# Shaping a minibinder against a PTS sugar transporter subunit

The target was a protein from a Hydrogenedentes bacterium, annotated as subunit IIC of a PTS sugar transporter. The sequence used may be just one domain of it.

Target sequence: MLLGEILHRAVIKTDLEASTKDAAIAELVDSLIEAKDLTPNLRKPVLHALNARERSMSTGMEMGIALPHGTSPDITNLVGALGISTAGIEWQCLDDQPANLIMLLVLPRHEFQVHVRTLAGISHLLNEETFRTALINAPDADTILKLIRKEETGSIFDGFRKRFK

The site combined a helical face running from target F112 to N127, a nearby patch around R53, S56 and H69, and loops spanning M57 to M63 and Q92 to D96. The binder was a helical miniprotein of 80 residues.

Starting binder sequence: DEEDEEESEEDREEEEEELEEQKLESARLILYAVSRRQGVPMSEDEIEEIAHGFFKEGLTRKESYKEAKKIVKERKEENQ

The predicted pose of the binder on its target:
Amino acid sequence: MLLGEILHRAVIKTDLEASTKDAAIAELVDSLIEAKDLTPNLRKPVLHALNARERSMSTGMEMGIALPHGTSPDITNLVGALGISTAGIEWQCLDDQPANLIMLLVLPRHEFQVHVRTLAGISHLLNEETFRTALINAPDADTILKLIRKEETGSIFDGFRKRFK
Amino acid sequence: DEEDEEESEEDREEEEEELEEQKLESARLILYAVSRRQGVPMSEDEIEEIAHGFFKEGLTRKESYKEAKKIVKERKEENQ
Repeated sequence: MLLGEILHRAVIKTDLEASTKDAAIAELVDSLIEAKDLTPNLRKPVLHALNARERSMSTGMEMGIALPHGTSPDITNLVGALGISTAGIEWQCLDDQPANLIMLLVLPRHEFQVHVRTLAGISHLLNEETFRTALINAPDADTILKLIRKEETGSIFDGFRKRFK
Repeated sequence: DEEDEEESEEDREEEEEELEEQKLESARLILYAVSRRQGVPMSEDEIEEIAHGFFKEGLTRKESYKEAKKIVKERKEENQ
């Protein structure tokens, strides 16, 4: 599943109001509820799962990327939200830098394991400096979506170009 | 008062399994991320084996990250 298929305008926060990990997770879950990707009754169990998973082992990666994730009852499809914090949020990242890009994922409860390849792919995509900088500086959610979808399509295009030799 | 609090054996076993799964997930994520960043493909079976090794050795996230970088670097040299 591609990041551009998970995200849509309503679940992208180009300027997170939160300044802490817990507040950022809550802000992104609330964007999922506002977008109707989660029903309001799921707020409490989803926040509990996300906070418990994060408390167990931080999801802060390299280069300002964090991947908070957890399960939800009563959903059938993975949903996700993206938040940007230019100032950065402390996320116990592997390289000791604050998190600027927070990609939150909520999975169906019957699928206990997050697709690790999906998370790794998201981390890899966001780790490219020029692309990450473009996302952080994007003026709106539509621009972010276009950048993401173009970058994912560009990887396919590069494969075709190699075939020209 | 007593230091030990009663907890059912079933509840304790479920908590231990969940923590183990989260530690393995974290190790696999680190390995996938380092592998892809370095351009060194690693099979799912190989990543699972290495992740279990990290868990058995009791590595922290940062220790796992340092070890993953070492392993991927060595594999890159073998593939050249």

Binder helix 1 made most of the contacts, helix 2 supplied a salt bridge to target R117, and helix 3 lay against the loops. Nothing was measured in a lab: all structures and binding outcomes here are computed predictions. Each candidate was built from and compared with the best design so far, called the reference. Substitutions always refer to the binder.

## 1. R36->H + Y65->W

Binder R36, on helix 1, rested against target H124. Y65, on helix 3, hydrogen-bonded to target E62 and lay against E62 and L94.

The candidate outperformed the starting design in silico and became the reference. H36 stayed against H124, while W65 kept the tyrosine's contacts and also reached target D95. The larger indole may cover more of the loops while still donating a hydrogen bond, though either substitution could account for the gain.

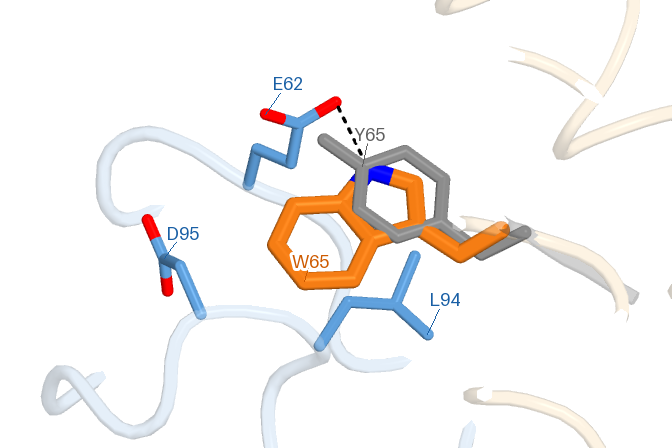
Y65->W beside target E62, L94 and D95, with the old side chain in gray, the new one in orange and target residues in blue. Throughout, dashed lines are the polar contacts of just the one model drawn; some don't hold up in repeat predictions, and the text doesn't count them.

## 2. R37->F

Binder R37, on helix 1, leaned on target E62 and formed a salt bridge with it.

Predicted affinity fell, and the arginine stayed. F37 touched target M63 instead, a nonpolar contact that apparently could not repay the lost charge pair.

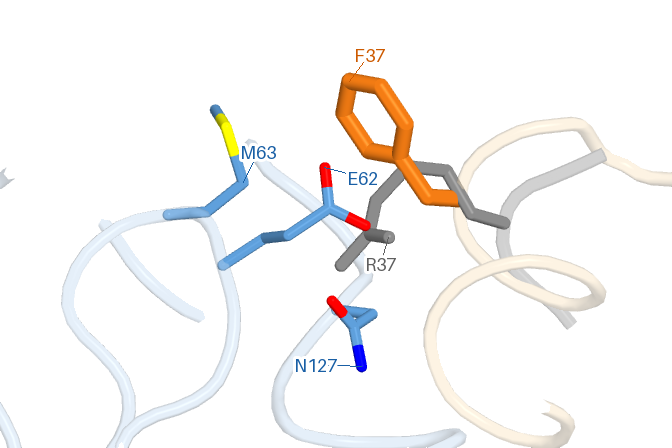
R37->F with target E62, M63 and N127.

## 3. Q22->E

On helix 1, binder Q22 sat against target R53 and hydrogen-bonded to S56.

Predicted binding was unchanged, so the reference stood. Glutamate, nearly identical in shape, preserved both interactions. Its negative charge produced no salt bridge with R53, which may explain why it added nothing.

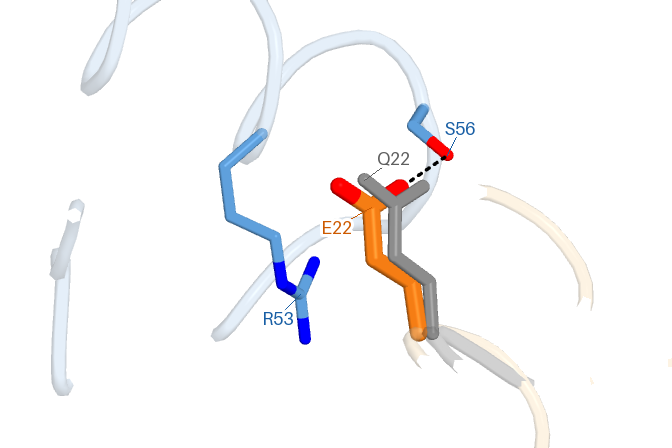
Q22->E beside target R53 and S56.

## 4. Q22->E + L29->S

This candidate paired the substitution at Q22, the neighbor of target R53 and S56, with one at L29. In the reference, that helix 1 leucine nestled among target M61, L67 and L119.

The pair underperformed in silico and was dropped. E22 behaved as before, but S29 only grazed M61 and L119. Since Q22->E alone had been neutral, the likely cause was a small polar side chain leaving a hydrophobic patch uncovered.

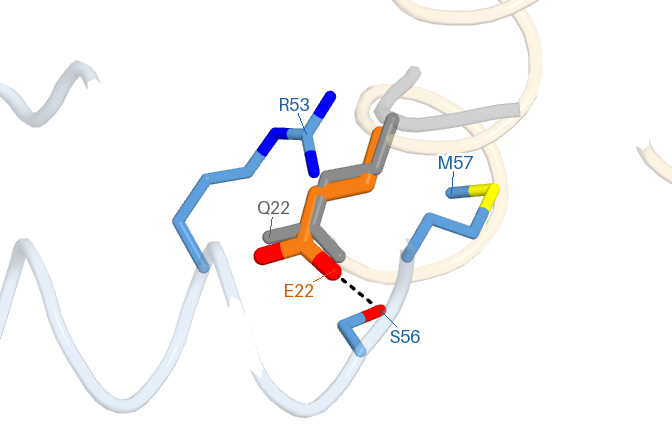
Q22->E with target R53, S56 and M57.

## 5. Y32->W + R37->E

Binder Y32, on helix 1, lay across target V116 and A120. R37 was the salt-bridge partner of target E62.

Predicted binding was reduced, and neither substitution was kept. W32 touched A120 but not V116, and E37 put a negative charge close to E62. Binder K69 picked up a salt bridge to E62, evidently without making up the loss. Repulsion would fit the earlier result at position 37, although the tryptophan may also have contributed.

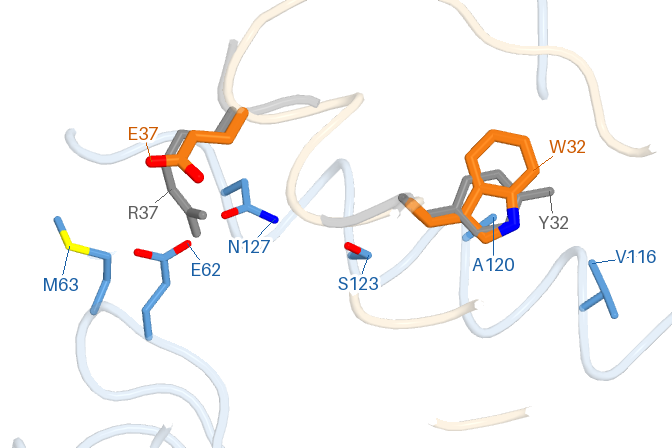
R37->E and Y32->W with target E62, M63, V116, A120, S123 and N127.

## 6. Y32->Q + R61->Y

Y32 covered target V116 and A120. Binder R61, on helix 3, lay against target M57, S58 and L94 and hydrogen-bonded to the backbone of S58, G60 and Q92.

Predicted affinity fell sharply, leaving the reference in place. Q32 touched only A120. Y61 kept the packing and the bonds to S58 and G60, but not the bond to Q92. Elsewhere, binder R28 lost target V116 and binder E44 lost target R117, while binder S26 gained a hydrogen bond to target R53. These scattered changes suggest the binder sat a little differently.

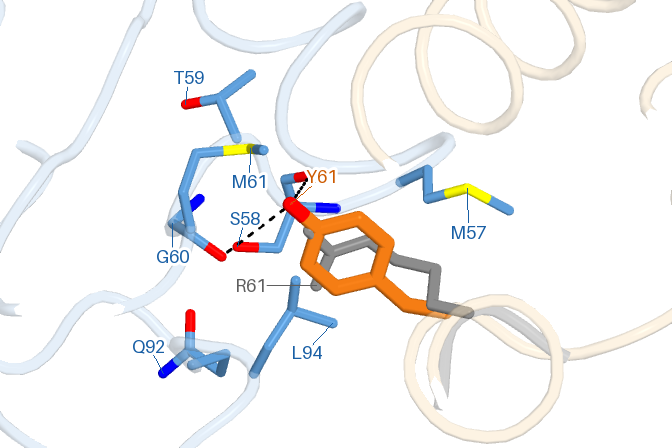
R61->Y among target M57, S58, T59, G60, M61, Q92 and L94.

## 7. Y32->Q

Here the tyrosine over target V116 and A120 was the only residue replaced.

Predicted affinity held steady, and the reference kept Y32. Glutamine again touched just A120, so the ring's contact with V116 seemed dispensable. That pointed to R61->Y as the main source of the previous loss, probably because a single hydroxyl cannot match a guanidinium group's spread of hydrogen bonds.

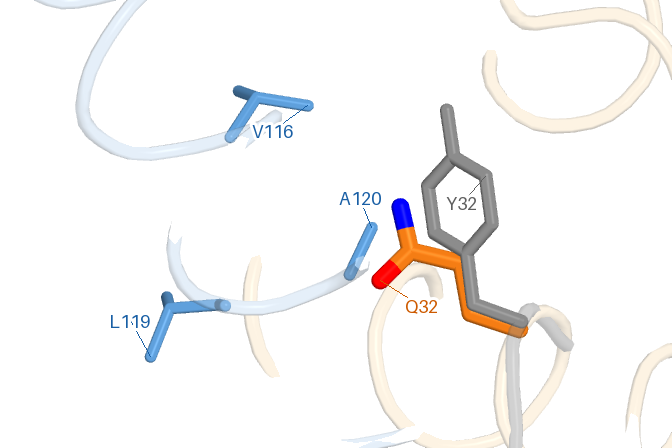
Y32->Q with target V116, L119 and A120.

## 8. R28->F

Binder R28, on helix 1, rested on target V116.

In silico, the candidate was level with the reference and was not adopted. F28 also rested on V116, suggesting that an aromatic ring could stand in for arginine's aliphatic stem. Binder L24 gained contact with target F112, L29 with A120, and Y32 hydrogen-bonded to H124, all without a net predicted benefit.

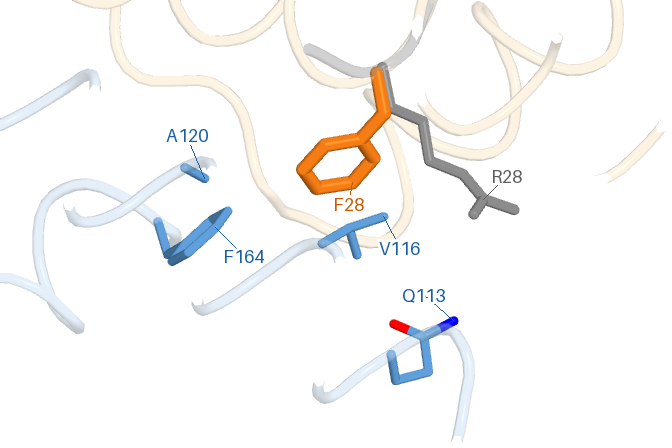
R28->F near target Q113, V116, A120 and F164.

## 9. E25->M + Y32->F

Binder E25, on helix 1, formed a salt bridge with target R53 and both touched and hydrogen-bonded to H69. Y32 lay over target V116 and A120.

The pair left predicted binding unchanged and was set aside. M25 traded the polar contacts for packing against target V116 and L119, while F32 touched A120, S123 and F164. Binder E14 also paired with target R109, and H36 hydrogen-bonded to target E128 and the backbone of N127. These gains may have offset the loss of glutamate's interactions.

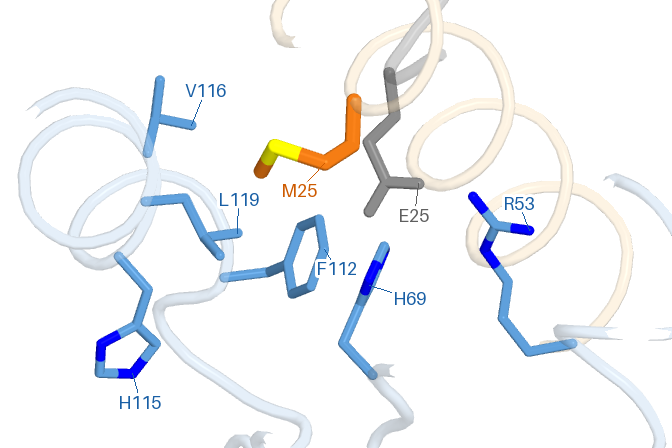
E25->M with target R53, H69, F112, H115, V116 and L119.

## 10. E25->S + A33->S

E25 engaged target R53 and H69. Binder A33, further along helix 1, only brushed target M61 and S123.

This candidate underperformed in silico and was discarded. S25 made faint contact with H69 and L119, and S33 with E62, S123 and N127. Serine was plausibly too short to supply either glutamate's polar contacts or methionine's packing, but a cost at position 33 could not be excluded.

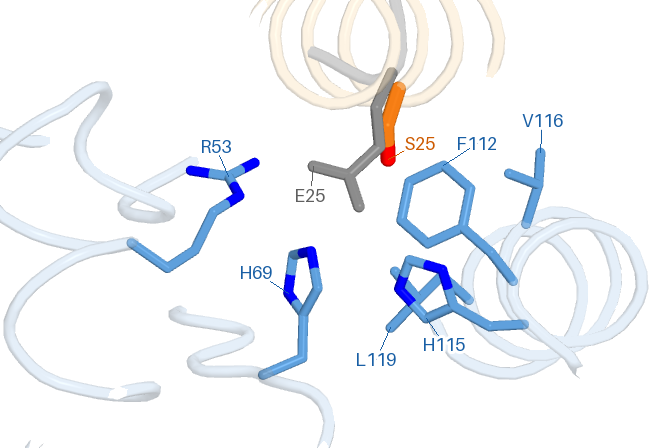
E25->S with target R53, H69, F112, H115, V116 and L119.

## 11. R37->K

The arginine paired with target E62 was exchanged for lysine.

Predicted binding was unchanged, and R37 remained in the reference. K37 kept the salt bridge, though not the arginine's packing against E62. Taken with the phenylalanine and glutamate candidates, this suggested that positive charge mattered more here than exact shape.

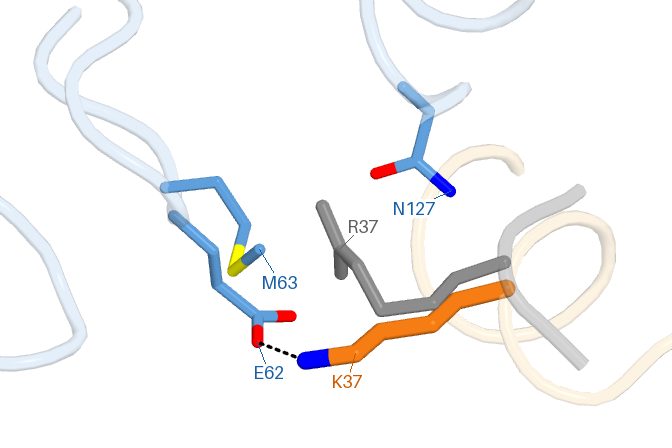
R37->K with target E62, M63 and N127.

## 12. E48->G

Binder E48, on helix 2, had no consistent contact with the target.

Predicted affinity rose, and this candidate became the reference, carrying G48 along with H36 and W65. The glycine had no lasting target contact either, so the contacts do not explain the gain. An indirect effect of removing a negative charge or loosening helix 2 is possible, but speculative.

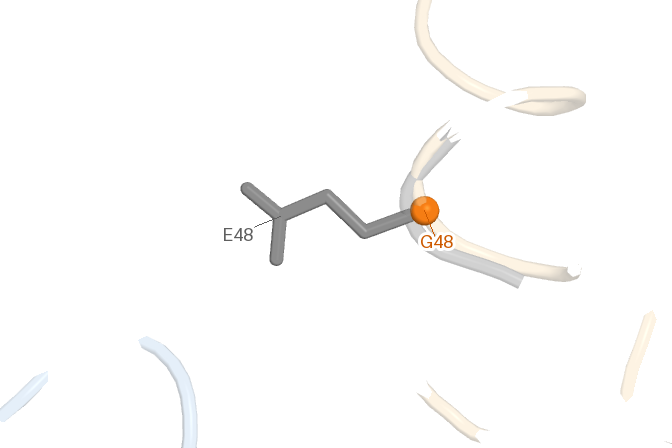
E48->G, with no target residue close enough to be drawn.

## 13. E6->G + E49->K

Neither binder E6, early in helix 1, nor E49, on helix 2, engaged the target consistently.

Predicted affinity stayed about the same, and the pair was not carried forward. G6 and K49 likewise made no lasting contact. Removing negative charge was therefore no general recipe for improvement.

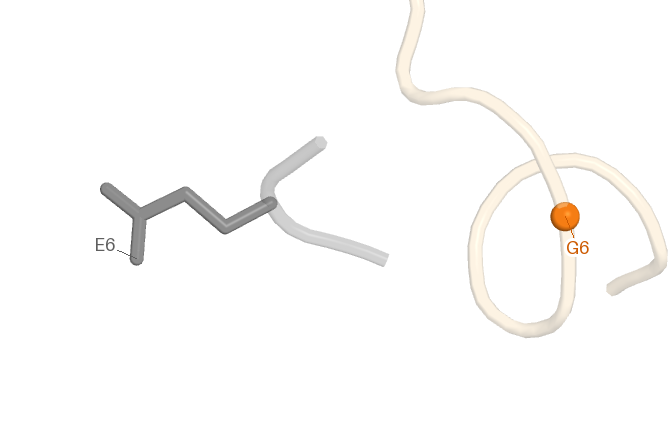
E6->G, with the old binder laid onto the new pose and no target residue close enough to be drawn.

## 14. A33->G + I47->K

Binder A33 lightly touched target M61 and S123, while I47, on helix 2, had no regular partner on the target.

Predicted binding was reduced, so the reference stood. G33 only skimmed target N127, and K47 found no partner. Binder H36 gained contact with N127, but the salt bridge from binder E44 to target R117 disappeared. Glycine may have destabilized helix 1, or lysine may have disturbed the binder's own packing; the two effects were not separated.

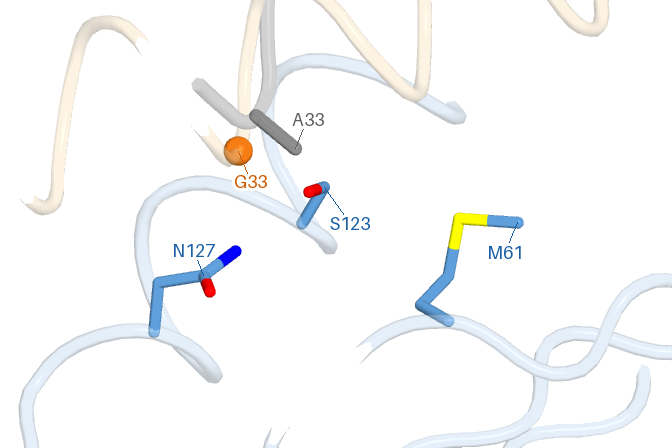
A33->G near target M61, S123 and N127.

## 15. Y32->R + E44->P

Y32 lay on target V116 and A120, and binder E44, on helix 2, formed the salt bridge to target R117.

Predicted affinity fell, and both substitutions were left behind. R32 touched only A120, P44 lost hold of the target, and binder E25 lost a hydrogen bond to target H115. Position 32 had tolerated glutamine, which makes the proline a reasonable suspect: it removes the charge pair and can distort a helix. Arginine at 32 was never tried alone, however.

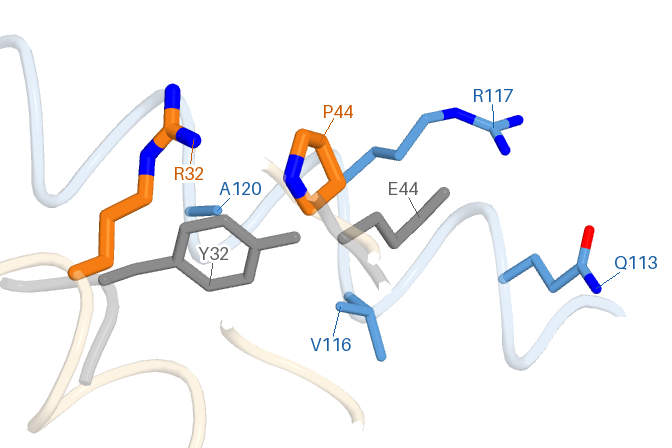
Y32->R and E44->P with target Q113, V116, R117 and A120.

## 16. R61->W + W65->Y

Binder R61 lay against target M57, S58 and L94 and bonded to the backbone of S58, G60 and Q92. W65 hydrogen-bonded to target E62 and touched E62, L94 and D95.

The candidate underperformed by a wide margin in silico and was not kept. W61 touched M57, S58, Q92 and L94 but made none of the backbone hydrogen bonds, and Y65 no longer reached D95. Binder S26 gained a bond to target R53, while E25 lost its bond to H115. The reversion at 65 may have contributed, but both large losses involved an aromatic residue at 61, suggesting that packing could not replace arginine's hydrogen bonds.

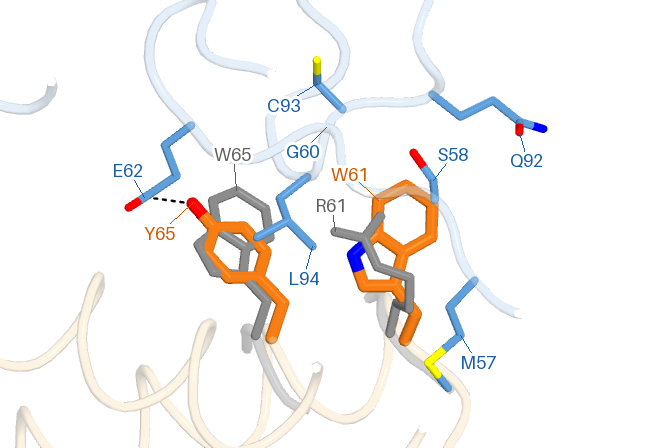
R61->W and W65->Y with target M57, S58, G60, E62, Q92, C93 and L94.

## The final design and what the target wants

The best design was candidate 12, which carried R36->H + E48->G + Y65->W. It far outperformed the start in silico, and its interface was predicted with confidence.

Final binder sequence: DEEDEEESEEDREEEEEELEEQKLESARLILYAVSHRQGVPMSEDEIGEIAHGFFKEGLTRKESWKEAKKIVKERKEENQ

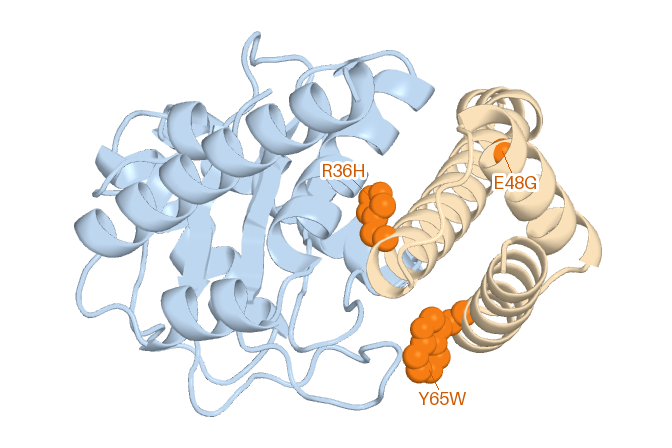
The whole final complex, with the target in pale blue, the binder in pale orange and side chains that differ from the start as orange spheres.

The predictions favor arginine at binder position 61, bonding to the target's loop backbone at S58, G60 and Q92. They also favor a positive charge at 37 facing target E62, and a hydrophobic side chain such as leucine at 29, against target L119. Position 25 appears to need reach: glutamate engaged target R53, H69 and H115, while methionine was tolerated alongside F32.

H36 against target H124 and W65 across target E62, L94 and D95 are favored as a pair, and G48 helped for reasons the contacts do not reveal. On weaker evidence, the predictions support keeping alanine at 33, isoleucine at 47 and glutamate at 44, opposite target R117. Positions 22, 28 and 32 offered some freedom, accepting glutamate, phenylalanine and glutamine respectively.

The predictions argue against aromatic residues at 61, losing or reversing the charge at 37, and shrinking 29 to serine. Serine at 25 and proline at 44 also look risky, though each was seen only alongside another substitution.